# Nanobody substitutions at a helical site on quinol monooxygenase YgiN

The site on quinol monooxygenase YgiN from Flavobacteriaceae poses a mixed chemical problem. Its helices expose hydrophobic side chains among glutamates, an aspartate and lysines, so a binder must cover nonpolar surface without burying unpartnered charges. Every statement about binding here rests on computed structures and outcomes, not on experiments.

Target sequence: MALVEVRSNKRSEFLNIMQEVALKTKEDHYCEKFEIYQDVENENIFSFFGSWKNPNGFRMHLKSDQFTMVLIALKLLKKNPEIRYFKNQMTMGIHGLKELRNILQAH

Starting nanobody: QVQLQESGGGLVQPGGSLRLSCAASGTTSLSRIMGWYRQAPGKERELVASIYLSGIAYYAESVEGRFTISRDNVKNTLYLQMNSLKPEDTAMYYCRDYKRGSWGQGTQVTVSS

The predicted pose of the binder on its target:
């Protein structure tokens, strides 16, 4: 996951590059998910969420053309991106959250 | 079919300069993202620099400040200005069109005293 703030006059250009990244990423058989989100309070703030089937698939992504396109897009940022790498994630749906709330509220 | 032709390589002394060119043939323009790669003997091909249509560029750390990538969208030509050349810059240099995934034949750069 990456969190970025784009320079205010470069948002359009950033999105144009990232649309090409998304098209290329559809060709990556190891990529399970690649999503771009815009902050509702600040339209220049974006987050990227990507997941790959295994660590080797992610390492191949780092060598890819689409990752080079990402590196170009990062030049449009106001400041350095915040990047988080996660392994062995647990997935919990709304049912799991309701279960946890029930446990916390137990009386 | 689109072909990429690199030129401008040669033998140069340390501290010297070279300007590489990459021309696209036919009616096809350069893609929105273009790049220069290099390969030294016994090593993997590595990214040197890449450039977007607007002129925004990314450089490998080893060449930043010494090399400048540029493009002429009228002539459909990609350039690499290489200043302050070092023996470590010796390699075959390749042009890459990111949309098509194609490579040129390469141009040799040799930096030696």
């Amino acid at each position: 996951m990456a969190l970025v703030e784009v320079r205010s006059n470069k948002r359009s250009e950033f999105l144009n590059i990232m649309q090409e990244v998304a098209l290329k990423t559809k060709e990556d058989h190891y990529c399970e998910k690649f999503e771009i989100y815009q902050d509702v309070e600040n339209e220049n703030i974006f987050s990227f969420f990507g997941s790959w089937k295994n660590p080797n698939g992610f390492r191949m992504h780092l060598k890819s053309d689409q990752f080079t396109m990402v590196l170009i897009a990062l030049k449009l940022l106001k400041k350095n991106p915040e990047i988080r790498y996660f392994k062995n994630q647990m997935t919990m749906g709304i049912h799991g959250l309701k279960e946890l709330r029930n446990i916390l509220q137990a009386h | 079919q689109v072909q990429l032709q690199e030129s401008g390589g040669g033998l140069v002394q340390p501290g010297g300069s070279l300007r590489l060119s990459c021309a696209a043939s036919g009616t096809t323009s350069l893609s929105r993202i273009m790049g220069w790669y290099r390969q030294a003997p016994g090593k993997e091909r590595e990214l040197v620099a890449s450039i977007y249509l607007s002129g925004i560029a990314y450089y490998a750390e080893s060449v930043e400040g010494r090399f400048t990538i540029s493009r002429d969208n009228v002539k459909n030509t990609l350039y690499l200005q290489m200043n302050s050349l070092k023996p470590e810059d010796t390699a075959m240099y390749y042009c890459r069109d990111y949309k098509r995934g194609s490579w040129g034949q390469g141009t040799q750069v040799t930096v030696s005293s």

Numbering is sequential along each chain and follows no antibody scheme. In the starting model, the nanobody's R32 forms a salt bridge with target E20, its S54 hydrogen-bonds to target E13, and its framework L47 rests on target T68. Each candidate carries nanobody substitutions and is compared with the parent, the best design up to that point.

(1) The first candidate is S50P/Y98L. S50, in CDR2, only grazes target T68 and I72. Y98, in CDR3, lies against target D65, T68 and M69 and makes a backbone hydrogen bond to K24. Predicted binding is improved, and this becomes the parent. P50 rests on T68 and I72, L98 retains D65 and T68, and the nanobody's K99 gains a salt bridge to target E20. Proline's nonpolar ring plausibly suits this patch better than a hydroxyl, although neither substitution is isolated.

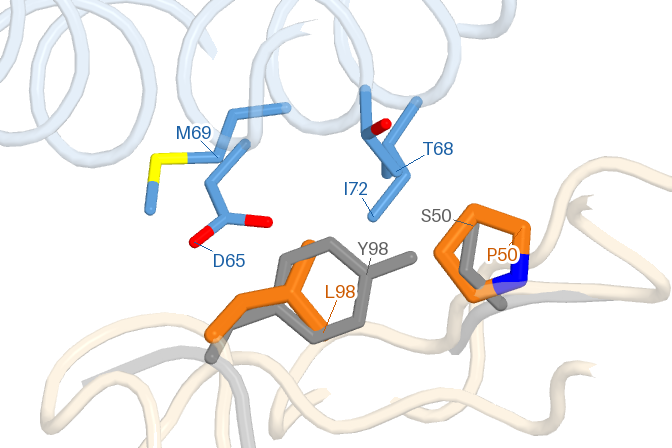
Y98L and S50P near target D65, T68, M69 and I72, with old side chains gray, new ones orange and target residues blue. These views use one predicted model apiece and draw its polar contacts as dashes; the text counts only contacts that most of the models share.

(2) L98I/G101D alters two CDR3 residues: L98, which contacts target D65 and T68, and G101, which only brushes D65. The candidate is predicted to bind more weakly and is dropped. I98 loses T68, and D101 finds no lasting partner. Isoleucine's earlier branching may fit less well, and the added carboxylate may be repelled by D65.

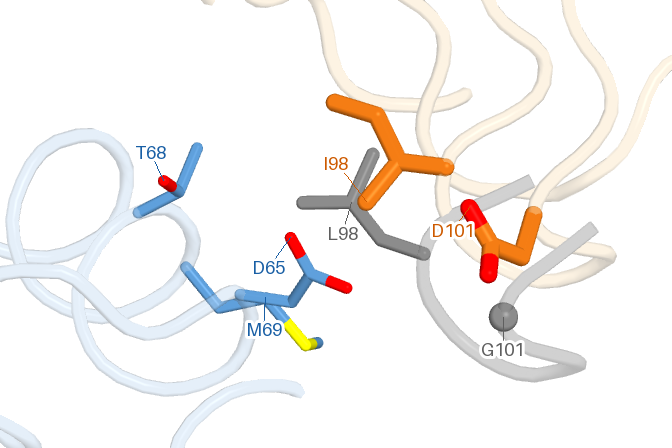
L98I and G101D beside target D65, T68 and M69.

(3) In I56F/K99R, the CDR2 residue I56 starts against target I72, K75 and L76, while K99 pairs with target E20. Predicted binding is greatly reduced, so the parent stays. R99 preserves the salt bridge but lies less closely against E20. F56 keeps L76 but exchanges I72 and K75 for target K10 and E13, suggesting that the ring is too bulky for the original niche.

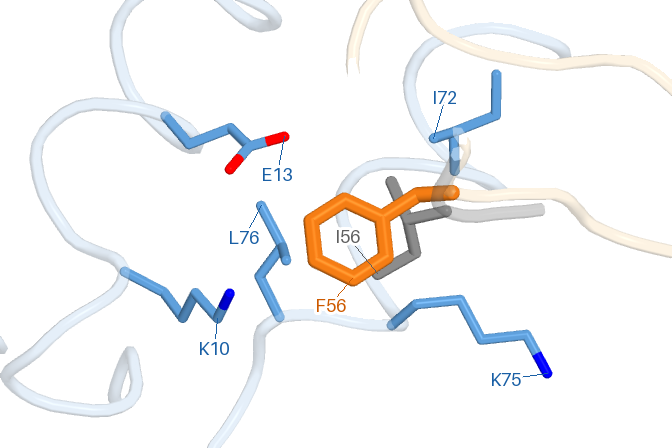
I56F with target K10, E13, I72, K75 and L76.

(4) Y52P/Y58R replaces both CDR2 tyrosines. Y52 covers target E13 and I17, and Y58 meets target L71. The pair is predicted to be very harmful and is discarded. No reliable complex emerges, so the new contacts are unknown. Losing aromatic cover over I17 and L71 is one possible cause.

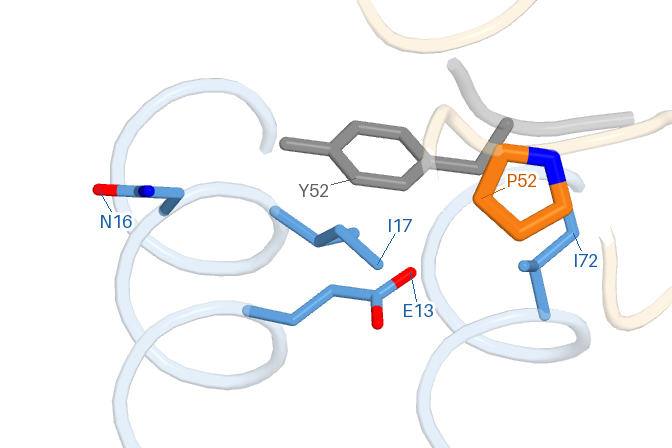
Y52P with target E13, N16, I17 and I72.

(5) I33L/L98A changes the CDR1 residue touching target M69 and the leucine touching target D65 and T68. By the model, this candidate is less likely to bind, and the parent is kept. L33 spreads across D65, T68 and M69, but A98 reaches only D65. The nanobody's Y52 shifts from E13 toward M69 and I72, its L47 leaves T68, and its K99 loses the bridge to E20. Alanine may be too small to hold the original arrangement.

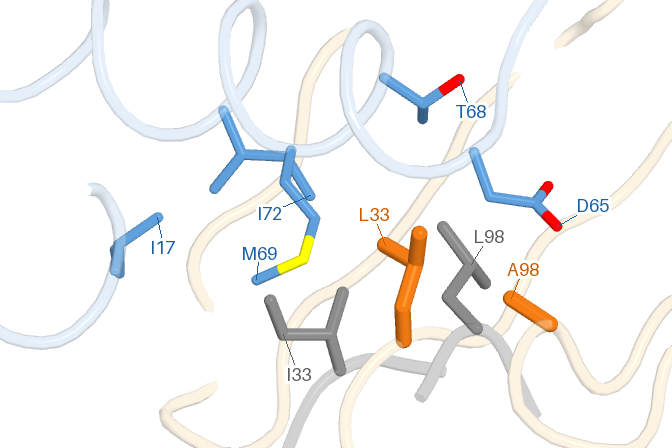
I33L and L98A among target I17, D65, T68, M69 and I72.

(6) L98Q/K99I puts an amide in place of the leucine on target D65 and T68, and removes the lysine paired with target E20. Together these are predicted to diminish binding sharply, and neither is kept. The model cannot place the nanobody with confidence. Polarity at 98, the missing salt bridge or both could be responsible.

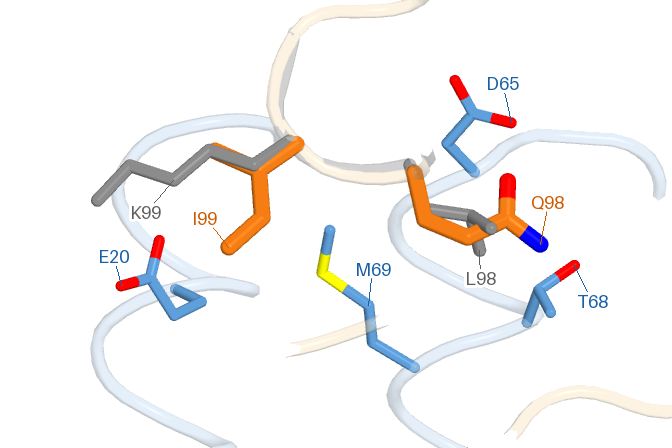
L98Q and K99I, laid onto the parent's pose, near target E20, D65, T68 and M69.

(7) I51F/L98F introduces rings at I51, a CDR2 residue in marginal contact with target I72, and at L98, next to target D65 and T68. Predicted binding falls steeply, leaving the parent in place. There is no dependable structure to inspect. Position 51 commonly points into a nanobody's core, so extra bulk there might distort CDR2.

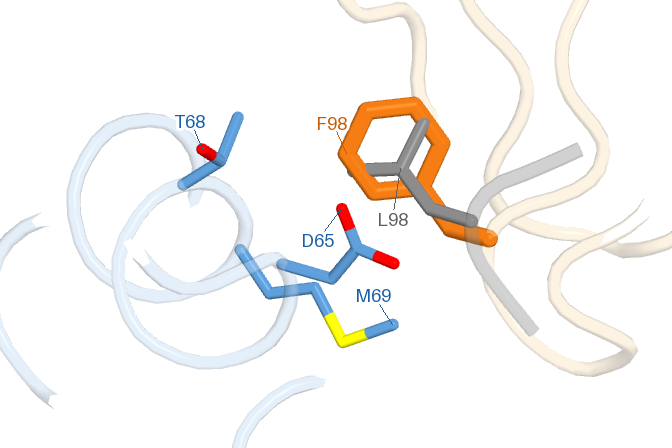
L98F beside target D65, T68 and M69.

(8) I33P/I56V shortens the isoleucine on target M69 and the one on target I72, K75 and L76. The candidate is predicted to bind far more weakly and is set aside. Its docking is uncertain, so contacts offer no explanation. Proline at 33 removes a backbone hydrogen-bond donor and may disturb the strand leaving CDR1.

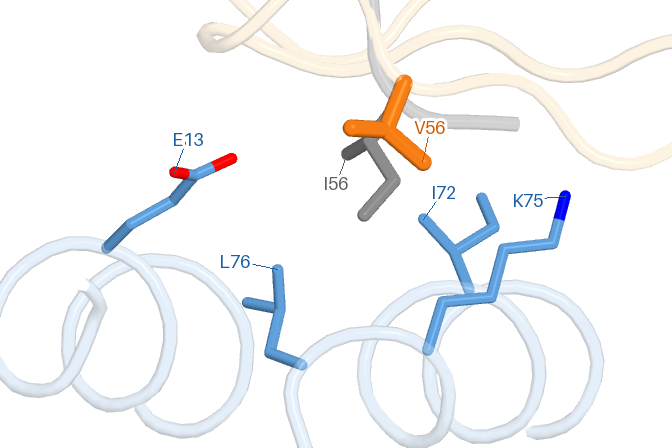
I56V with target E13, I72, K75 and L76.

(9) Y58F/G101P removes the hydroxyl from the tyrosine on target L71 and stiffens the glycine at the edge of target D65. The model rates it much less likely to bind, and the parent stands. No trustworthy pose results. Phenylalanine preserves the ring, which makes a strained CDR3 backbone a reasonable suspect, but the hydroxyl could also matter.

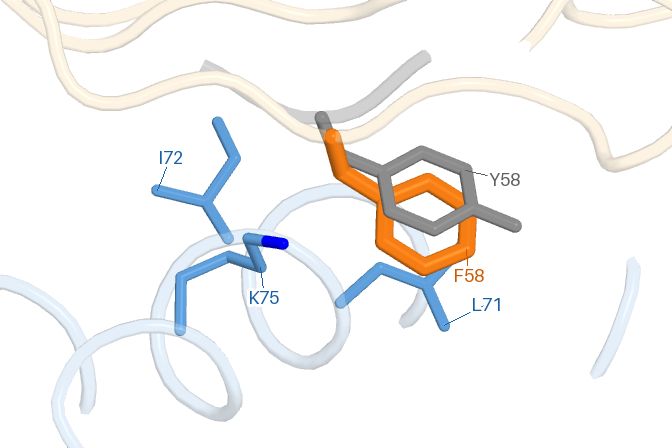
Y58F near target L71, I72 and K75.

(10) I33V/L98W trims the side chain on target M69 and enlarges the one on target D65 and T68. The combination is predicted to be strongly harmful and is not retained. The complex is too uncertain to interpret. Valine may leave M69 poorly covered, while tryptophan may crowd the helix.

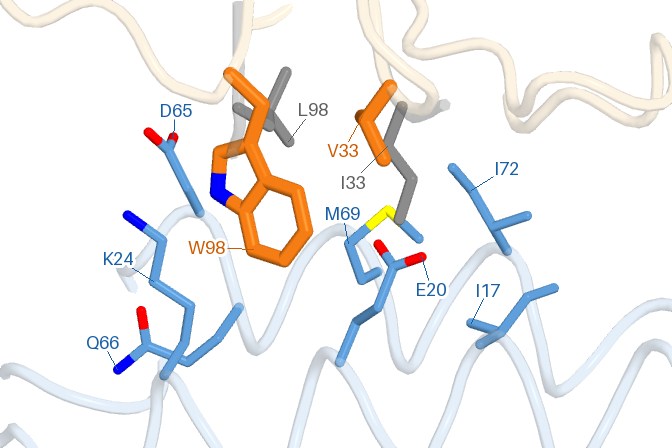
L98W and I33V with target I17, E20, K24, D65, Q66, M69 and I72.

(11) Y58T/L98W pairs the same replacement at target D65 and T68 with removal of the ring on target L71. Predicted binding is again greatly reduced, and the parent remains. No convincing pose is found. Two such results cast suspicion on tryptophan at 98, though each includes a second substitution that could explain it.

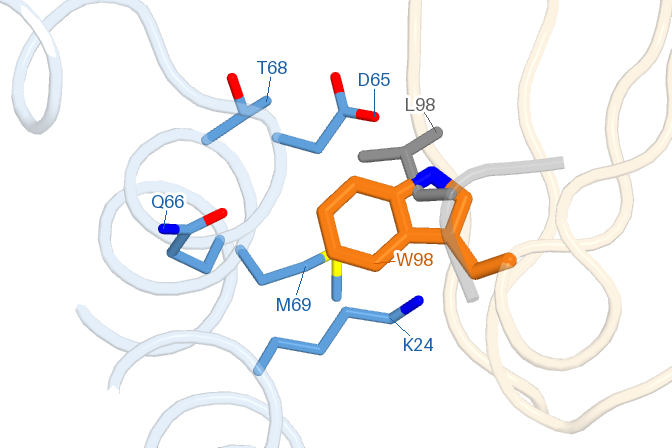
L98W with target K24, D65, Q66, T68 and M69.

(12) L98F/K99G places a ring where leucine meets target D65 and T68 and deletes the side chain paired with target E20. It is predicted to bind more weakly and is not adopted. F98 retains both of leucine's partners, whereas G99 makes no persistent contact. Phenylalanine can therefore be accommodated in the model, and uncovering E20 is a plausible cost.

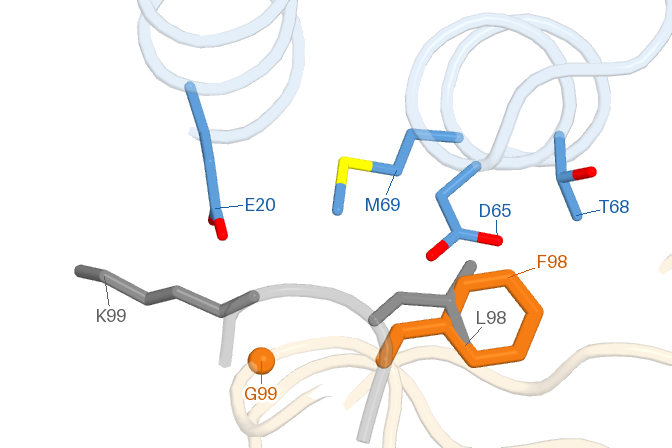
L98F and K99G near target E20, D65, T68 and M69.

(13) I33V/R96Q shortens the residue on target M69 and neutralizes the CDR3 arginine that forms a salt bridge with target D65. These substitutions are predicted to diminish binding severely, so the parent is retained. The model settles on no credible arrangement. Less cover on M69 or a poorer partner for D65 could account for this.

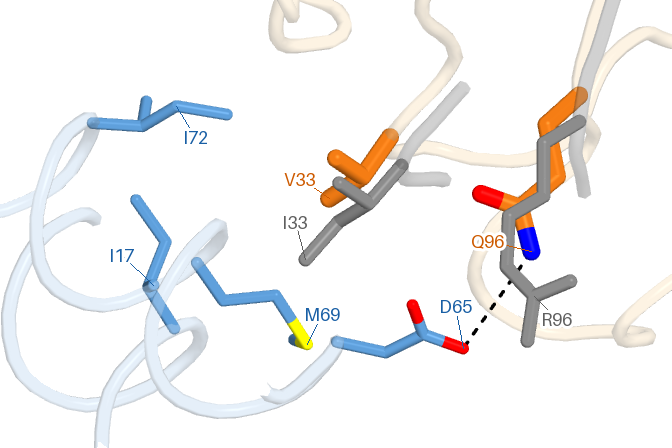
I33V and R96Q with target I17, D65, M69 and I72.

(14) R96H/K99I replaces the residues that form salt bridges with target D65 and E20, respectively. The pair is predicted to boost binding and gives the new parent. H96 lies against D65 and hydrogen-bonds to it. I99 stays against E20 and makes a backbone hydrogen bond to target K24. Close fit apparently compensates for the lost charge pairs. K99I also occurs in candidate 6, so the loss there may stem from L98Q or from the different context.

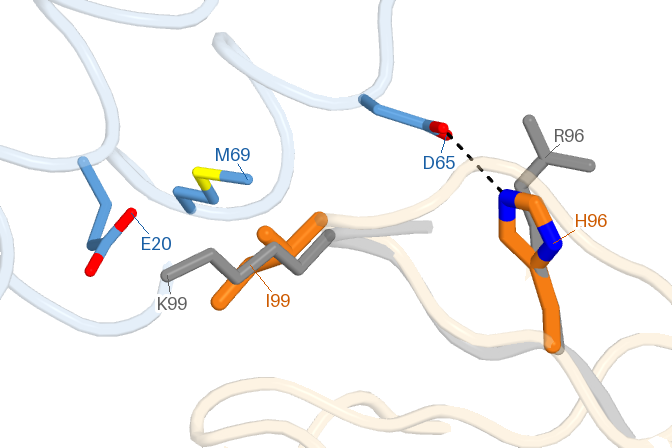
K99I and R96H beside target E20, D65 and M69.

(15) Y58R/G101N changes the tyrosine on target L71 and the glycine that now skims target K24. Predicted binding is much reduced, and both substitutions are discarded. The complex cannot be modelled reliably. Arginine may be a poor cover for L71, particularly near the positive target K75, and asparagine may constrain the CDR3 backbone.

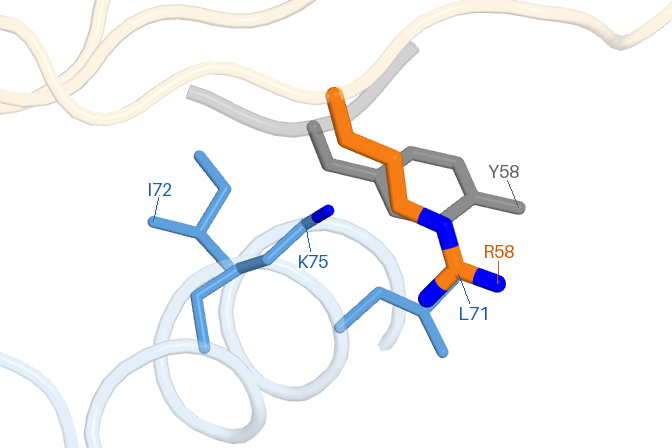
Y58R near target L71, I72 and K75.

(16) I33F/I56T alters I33, now touching target E20 and M69, and I56, on target I72, K75 and L76. The candidate is predicted to bind more tightly and becomes the parent. F33 adds target I17 and I72 to isoleucine's contacts. T56 gives up K75, keeps I72 and L76, and hydrogen-bonds to target E13. The nanobody's Y52 also reaches I72, while its I99 loses the bond to K24. The ring probably fills nonpolar space between the helices, and threonine suits a boundary between nonpolar and charged surface, but their separate effects are unknown.

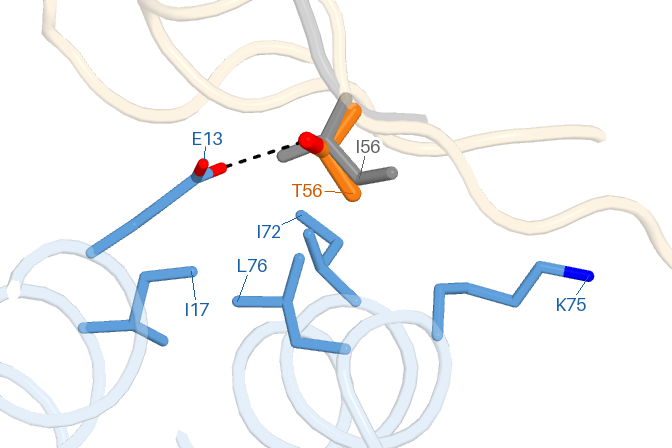
I56T with target E13, I17, I72, K75 and L76.

Candidate 16 is the best design overall, with a confidently modelled interface and predicted binding far above that of the start. It carries I33F/S50P/I56T/R96H/Y98L/K99I.

Final nanobody: QVQLQESGGGLVQPGGSLRLSCAASGTTSLSRFMGWYRQAPGKERELVAPIYLSGTAYYAESVEGRFTISRDNVKNTLYLQMNSLKPEDTAMYYCHDLIRGSWGQGTQVTVSS

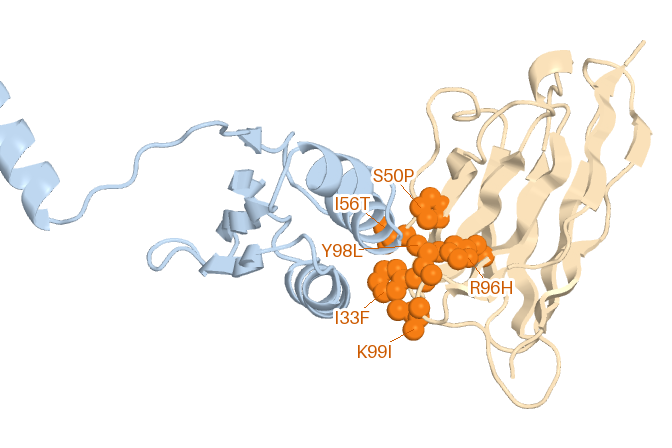
The final complex, with the target pale blue, the nanobody pale orange and side chains that differ from the start as orange spheres.

The predictions favor broad nonpolar cover of target I17, T68, M69, L71 and I72. The nanobody supplies this with an aromatic F33, a compact P50, tyrosines at 52 and 58, and leucines at 47 and 98. Around that center, they favor hydrogen bonds from its S54 and T56 to target E13 and from its H96 to target D65. Target E20 takes a salt bridge from R32 and side-chain contact from I99, and the framework E44 pairs with target K63.

The predictions disfavor candidates that shrink residue 33, put a large ring at 51 or 56, replace either CDR2 tyrosine, strip the side chain from 99, or exchange L98 or G101 for the alternatives tried. Because every substitution has a partner, these cautions apply most firmly to the combinations tested. Overall, the model favors a closely fitting hydrophobic center with polar partners at its rim, and not every charged target residue needs a salt bridge.